Interviewer: The target is an HdeA/HdeB family protein from Rhodobacterales: MLRLAVALILSGTPALADAWGDKKCDLYRAAFDDARAMLGSDGISDSFTDGNARFIASGCTEQIRICPQSAKELELADMLTVMTMSEGMASTFVPFGCL

The starting binder is this nanobody: EVQLLESGGGEVQPGGSLRLSCAASGFTLSDYAMSWYRQAPGKQREWVSVIFISGKTYYAESVKGRFTISRDNAKNTLYLQMSSLRAEDTAVYYCARVLTGVSRGAGASWGQGTLVTVKP

Folding the sequences together gives this model.
């Protein structure tokens, strides 16, 4: 029976980790920080920021949909899509979508 | 049918300039964020620049001040003006339509790309 191992510090532990999944989430978190610094935070709602924080805290695995509601939120979502595709992630990795 | 057709690549000396074009068909270019990417042999594809629907532009740090993204909405064409080219700018350049919130599976539409070679 296999269990999800803990990250890079696993060099002495038997727990299983999705190393690529963890790397993707680290890259997403860095991209989120960089994109906000680059684009500015004016016009970004608490729900957009909190949704992204929740996604990151889940290891970028929680199936949530964050719908950009403002021009700034759409630009930030598009920037995150652009940046994550550069890191070899699928364009569908980002948690953005509207119902 | 959605198409993106890149052109304008070629060989250039260090410090030289090139203008890349991306002719779009099957959609209205100004309804989307548009981006340029590049991929050098043996490296992963990296973003170069983005132009948002609003017209705002952003650049990767490695090209900031040297490259300019623009669009001509009447011609449905995206451009990348490259100047002060360096050997490390050698890559195949791709334009992309960015899809967020419209379709989660859409990703970028890519052409075959256009090769830029900056002689060492």
């Amino acid at each position: 029976m296999l269990r999800l191992a803990v990250a890079l510090i696993l060099s002495g532990t038997p727990a299983l980790a999705d190393a690529w999944g963890d790397k993707k989430c680290d890259l997403y978190r860095a991209a989120f920080d960089d994109a906000r610094a680059m684009l500015g935070s004016d016009g970004i709602s608490d729900s957009f920021t909190d949704g992204n924080a929740r996604f990151i805290a889940s290891g970028c695995t929680e199936q949530i949909r964050i719908c950009p509601q403002s021009a700034k939120e759409l630009e930030l979502a598009d920037m995150l899509t652009v940046m994550t595709m550069s890191e070899g992630m699928a364009s569908t990795f980002v948690p953005f979508g509207c119902l | 049918e959605v198409q993106l057709l890149e052109s304008g690549g070629g060989e250039v000396q260090p410090g030289g300039s090139l203008r890349l074009s991306c002719a779009a068909s099957g959609f209205t270019l100004s309804d989307y964020a548009m981006s340029w990417y590049r991929q050098a042999p043996g490296k992963q594809r990296e973003w170069v620049s983005v132009i948002f629907i609003s017209g705002k532009t952003y650049y990767a740090e490695s090209v900031k001040g040297r490259f300019t993204i623009s669009r001509d909405n009447a011609k449905n064409t995206l451009y990348l003006q490259m100047s002060s080219l360096r050997a490390e700018d050698t890559a195949v350049y791709y334009c992309a339509r960015v899809l967020t919130g419209v379709s989660r599976g859409a990703g970028a539409s890519w052409g075959q790309g256009t090769l830029v070679t900056v002689k060492p």

How does it sit?

Designer: Its framework and CDR2 cover the target's Met38, Leu39, Met79 and Val82, with polar contacts to Glu75. CDR3 lies along target Asp78, Thr81 and Met85 and reaches the loop around Phe96. Numbering is sequential along each chain, with no antibody scheme. Every structure and binding outcome here is computed, and none is measured.

Interviewer: Is the binder substitution R104P enhancing, neutral or detrimental?

Designer: Strongly detrimental to predicted affinity. Binder Arg104 hydrogen-bonds to the backbone of target Val94 and Phe96, and with proline no reliable pose emerges. Proline lacks those donors and restricts the loop, either of which could matter.

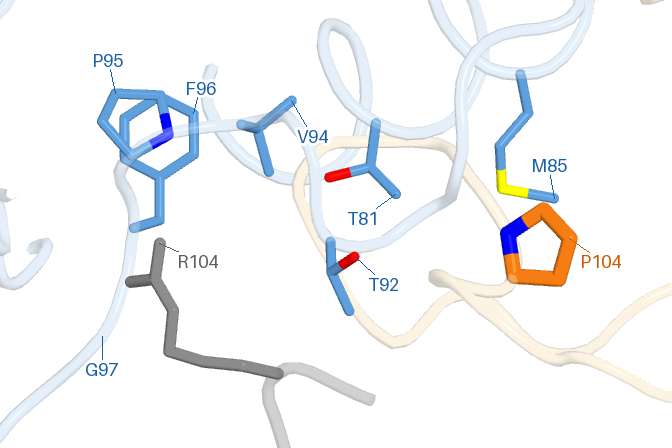
R104P laid onto the parent's pose, with the old side chain gray, the new one orange, and target residues including Val94 and Phe96 blue. Here and below, any dashes link polar atoms that lie close in one sampled model; only those that persist from model to model count as bonds in the text.

Interviewer: Is F52R likely to make the binder stickier?

Designer: No, it is predicted to be far less sticky. Binder Phe52 rests against target Leu39, Glu75 and Met79, whereas the arginine variant cannot be placed with confidence. Despite the nearby glutamate, this largely greasy patch probably suits a charge poorly.

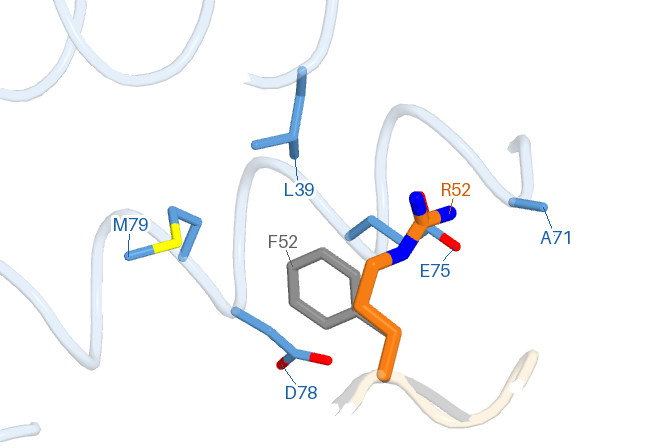
F52R laid onto the parent's pose, near target Leu39, Glu75 and Met79.

Interviewer: In what direction, if any, would Y58P/A106Y/A108L move binding?

Designer: Upward, by prediction, so this becomes the parent. Binder Pro58 touches target Met38 and Met79, where tyrosine touched Met38 and Leu39. Binder Tyr106 makes a backbone hydrogen bond to target Ser91, which alanine only grazed, and binder Leu108 offers target Met85 a larger hydrophobic partner. No single substitution can take the credit.

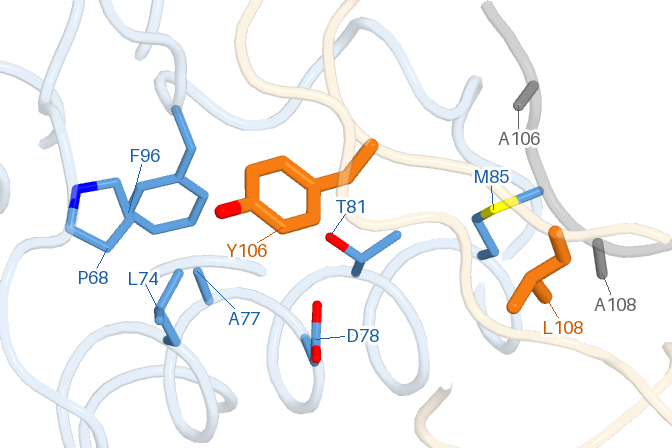
A106Y and A108L, with target Thr81, Met85 and Phe96.

Interviewer: How does S35T/P58L/Y106L compare with that parent in affinity?

Designer: It is expected to fall short. Binder Thr35 makes fuller contact than serine with target Val82, and leucine at 58 adds target Leu39. But binder Leu106 loses the bond to target Ser91, while binder Trp47 and Val50 lose methionine contacts. Those losses may outweigh the added packing.

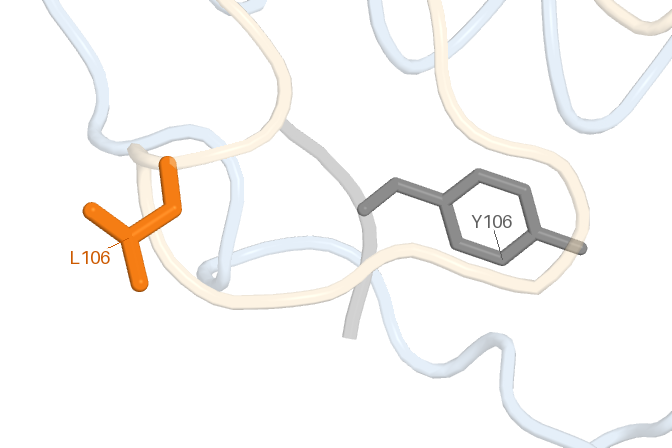
Y106L, with no target residue close enough to be drawn.

Interviewer: After A33T, does the binder bind more or less avidly?

Designer: More avidly, the prediction suggests, and the substitution is kept. In CDR1, Ala33 simply rests against target Asp78. Threonine preserves that contact and adds a hydrogen bond, so the gain plausibly comes from giving the carboxylate a hydroxyl partner.

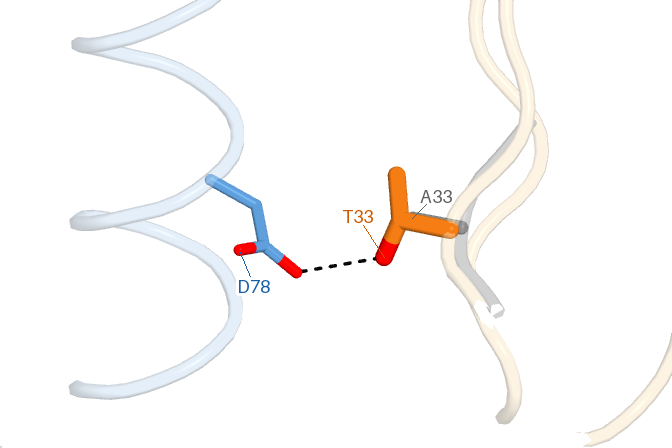
A33T beside target Asp78.

Interviewer: Would a Y106A variant lose grip?

Designer: No, its modelled grip stays about the same, and the parent keeps tyrosine. The ring's packing against target Val94 and Phe96 disappears, but the backbone bond to target Ser91 survives. The ring therefore seems dispensable.

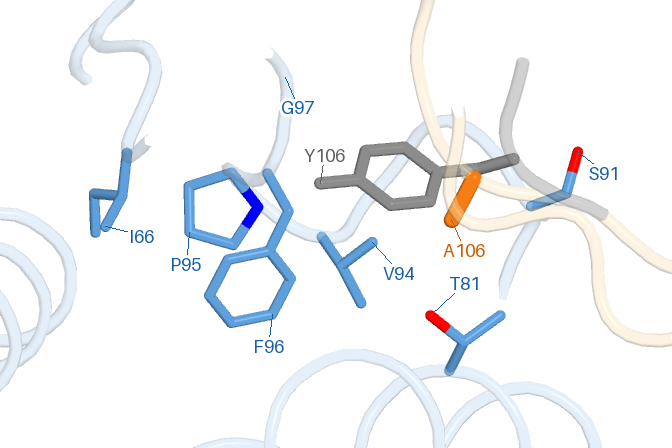
Y106A, with target Ser91, Val94 and Phe96.

Interviewer: How would you classify F52R/Y106S/G107W?

Designer: As severely detrimental in the prediction, with no trustworthy pose to inspect. Arginine at binder position 52 is already damaging alone. Serine also removes the ring at 106, and tryptophan may crowd target Thr81, Met85 and Ser91, which binder Gly107 only skims, but their shares are unknown.

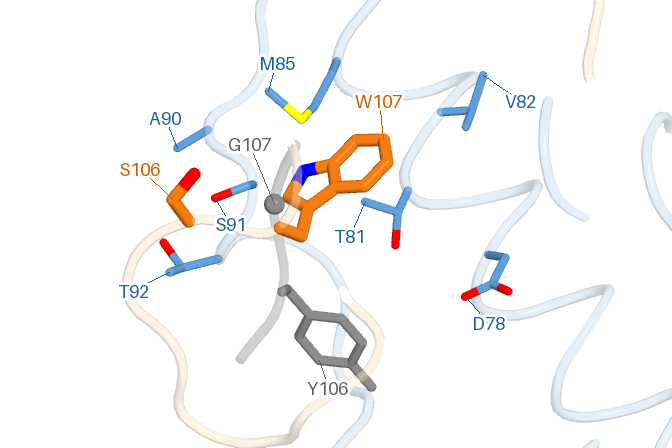
G107W and Y106S laid onto the parent's pose, near target Thr81, Met85 and Ser91.

Interviewer: Is F52Y/P58E/Y106D likely to be stickier?

Designer: No, much less sticky, as computed. Binder Tyr52 and Glu58 both lose target Met79, and binder Asp106 gives up the Ser91 bond and loop packing, merely brushing target Thr92. Added polarity beside a hydrophobic patch is one plausible cause.

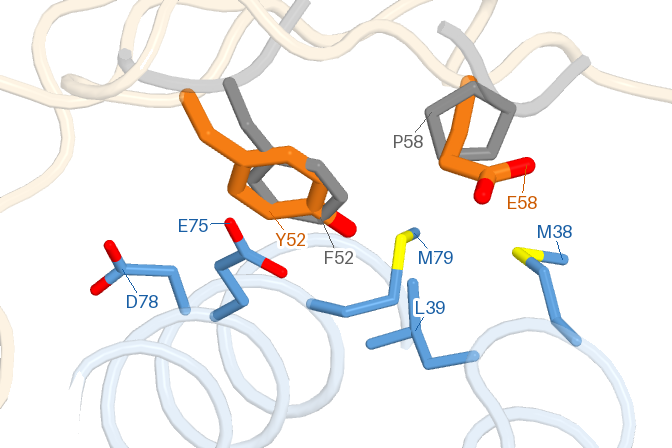
F52Y and P58E, with target Met38, Leu39, Glu75 and Met79.

Interviewer: Which way, if any, would G101Y/V102F/Y106A shift binding?

Designer: Predicted binding stays roughly put, so the parent stands. Binder Tyr101 gains packing and hydrogen bonds around target Ala77 and Asp78 that glycine lacked. Binder Phe102 trades packing on target Cys98 for a backbone bond to Leu99, while binder Ala106 hardly reaches target Ser91. Gains and losses may cancel.

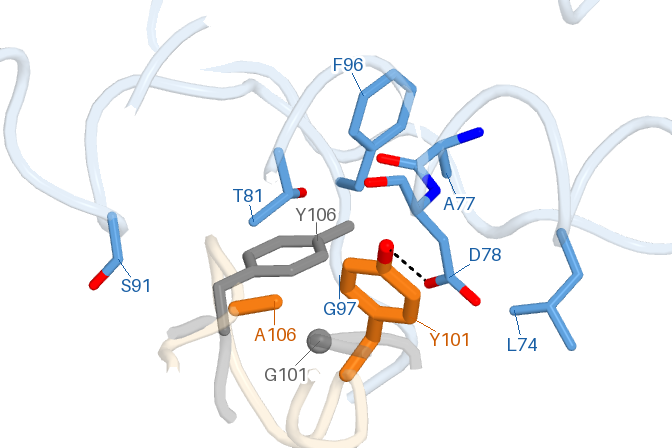
G101Y and Y106A, with target Ala77, Asp78, Ser91 and Phe96.

Interviewer: How does T33V/T100I/Y106G measure up to the parent?

Designer: Its predicted affinity falls far short, and no dependable pose emerges. Both binder threonines touch target Asp78 in the parent, so purely hydrophobic replacements may leave that charge poorly partnered. Glycine could also make CDR3 too flexible.

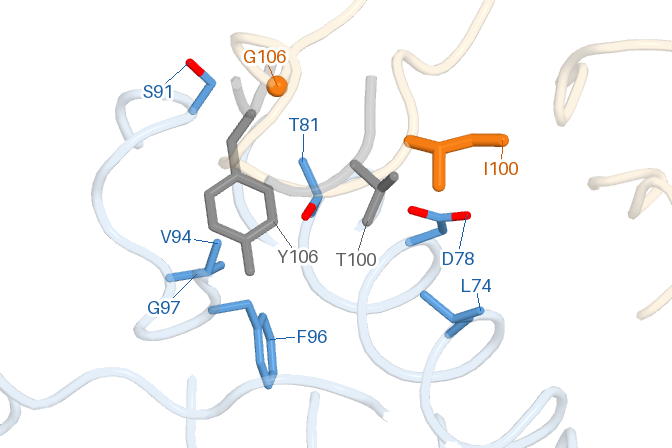
T100I and Y106G, with target Asp78, Thr81 and Ser91.

Interviewer: With T33V/V102L/Y106A, is binding more or less avid?

Designer: Less avid, going by the prediction. Binder Val33 resembles threonine in shape but cannot hydrogen-bond to target Asp78, and scarcely meets it. Binder Leu102 adds a backbone bond to target Cys98, and binder Ala106 rests on target Thr81 without the Ser91 bond. This fits a useful hydroxyl at 33, though the step does not isolate it.

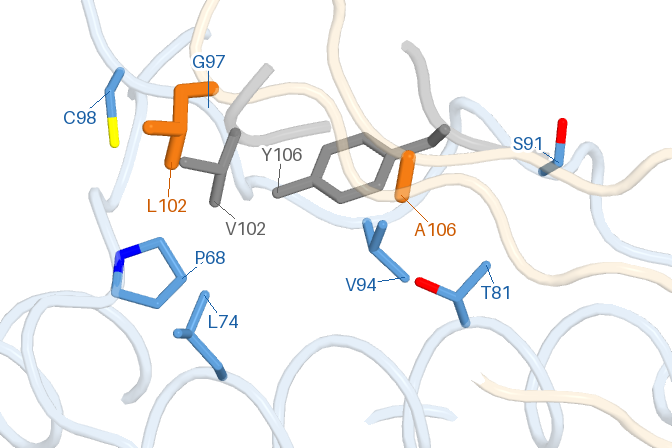
Y106A and V102L, with target Thr81, Ser91 and Cys98.

Interviewer: Would V50L/F52Y/Y106F loosen the grip?

Designer: Yes, the modelled grip loosens greatly. Binder Leu50 keeps valine's partners, target Met79 and Val82. Binder Tyr52 bonds to the backbone of target Glu75 but leaves Leu39 and Met79, and binder Ser54 loses its bond to that glutamate. Binder Phe106 still meets the target loop, without the Ser91 bond. Both tyrosine variants at 52 lose target Met79, suggesting that the hydroxyl displaces the ring.

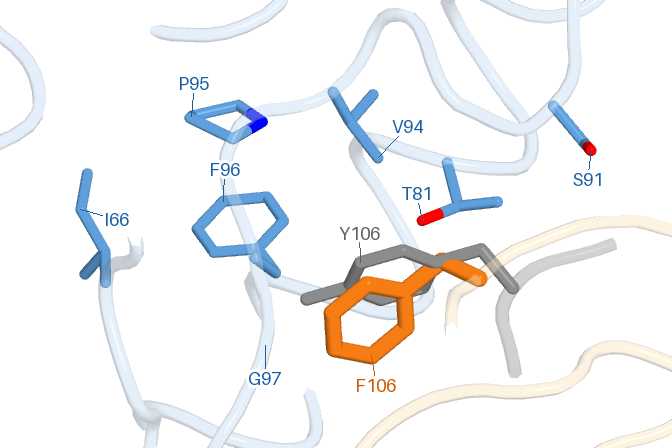
Y106F, with target Ser91, Phe96 and Gly97.

Interviewer: Is V50M/G107L/L108T enhancing, neutral or detrimental?

Designer: Highly detrimental to computed affinity. Binder Met50 retains target Met79 and Val82. Binder Leu107 now leans on target Met85, but binder Thr108 lets go of it, and binder Pro58 loses target Met38. Bulk at 107 may be a poor replacement for leucine at 108, although the effects cannot be separated.

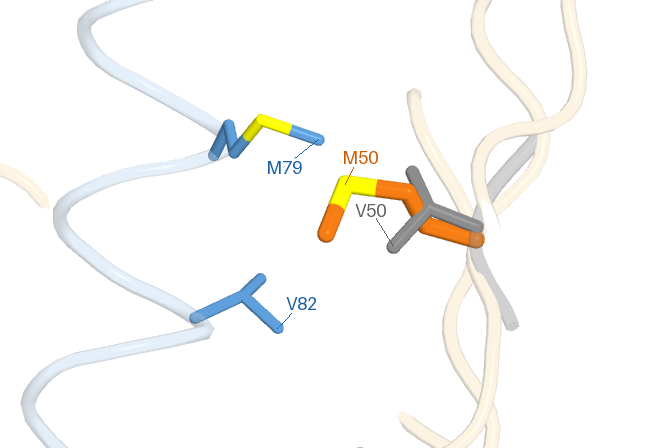
V50M, with target Met79 and Val82.

Interviewer: Should F52K/P58N/Y106F make it stickier?

Designer: No, it is expected to be far less sticky, and its placement is uncertain. The parent's Phe52 and Pro58 together cover target Met38, Leu39 and Met79. Lysine and asparagine probably match that surface badly, while phenylalanine at 106 only removes a hydroxyl.

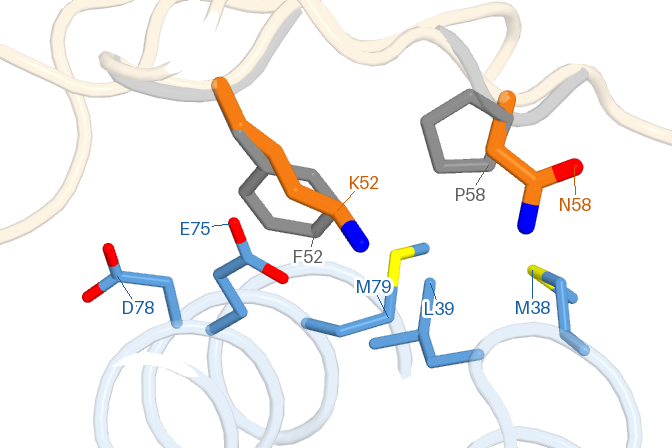
F52K and P58N laid onto the parent's pose, near target Met38, Leu39 and Met79.

Interviewer: Where, if anywhere, would T100Q move binding?

Designer: Essentially nowhere in the prediction, so the parent is unchanged. Binder Thr100 sits against target Asp78, and glutamine hydrogen-bonds to it instead. Binder Tyr106 picks up packing while binder Val102 loses target Cys98, which may amount to an even trade.

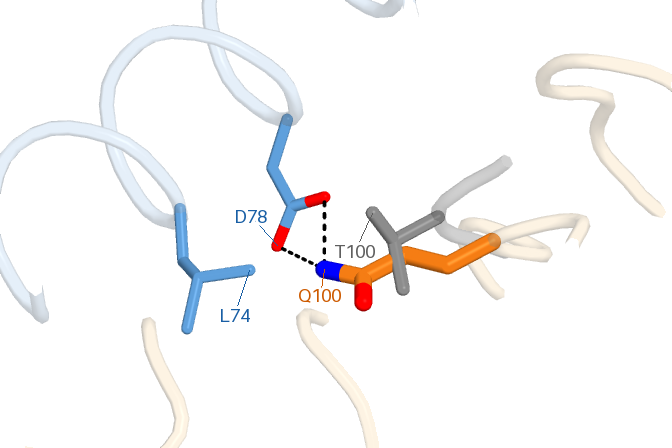
T100Q, with target Leu74 and Asp78.

Interviewer: How does L99V/T100Q/Y106A compare with the parent?

Designer: It outperforms the parent in predicted affinity and is carried forward. Binder Gln100 now hydrogen-bonds to target Asp78, Thr81 and the Ala77 backbone. Binder Ala106 pairs backbone to backbone with target Ser91, as does binder Val102 with target Cys98 and Leu99. Binder position 99 has no lasting contact before or after, so contacts do not explain its role. Since T100Q and Y106A are each about neutral alone, the combination may let CDR3 settle differently.

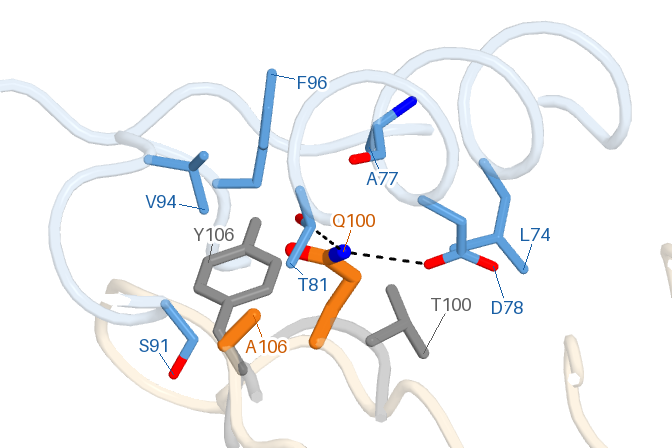
Y106A and T100Q, with target Ala77, Asp78, Thr81 and Ser91.

Interviewer: Which design is best overall?

Designer: The one carrying A33T/Y58P/L99V/T100Q/A108L, with position 106 back at alanine. It has a confidently modelled interface and is predicted to bind far better than the start: EVQLLESGGGEVQPGGSLRLSCAASGFTLSDYTMSWYRQAPGKQREWVSVIFISGKTPYAESVKGRFTISRDNAKNTLYLQMSSLRAEDTAVYYCARVVQGVSRGAGLSWGQGTLVTVKP

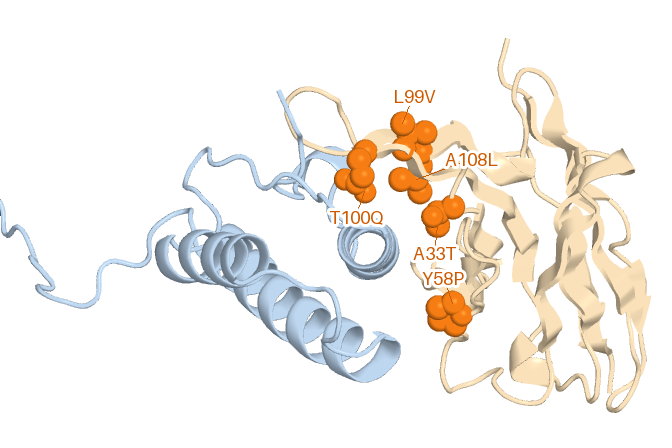
The final complex, with the target pale blue, the binder pale orange, and side chains that differ from the start as orange spheres.

Interviewer: What does this target want from a binder?

Designer: The predictions favor hydrophobic cover for the target's Met38, Leu39, Met79, Val82 and Met85, supplied by binder Tyr37, Trp47, Val50, Phe52, Pro58 and Leu108. They favor polar partners for its acids: binder Thr33 and Gln100 at target Asp78, and binder Ser54 and Lys56 at target Glu75. Along the target's stretch from Ser91 to Leu99, they favor backbone hydrogen bonds from CDR3, with Arg104 retained and alanine sufficient at 106.

They disfavor proline at binder position 104 and arginine at 52. From combined substitutions only, they also argue against lysine or tyrosine at 52, polar residues at 58 or 108, bulk at 107, and losing the hydroxyl at 33.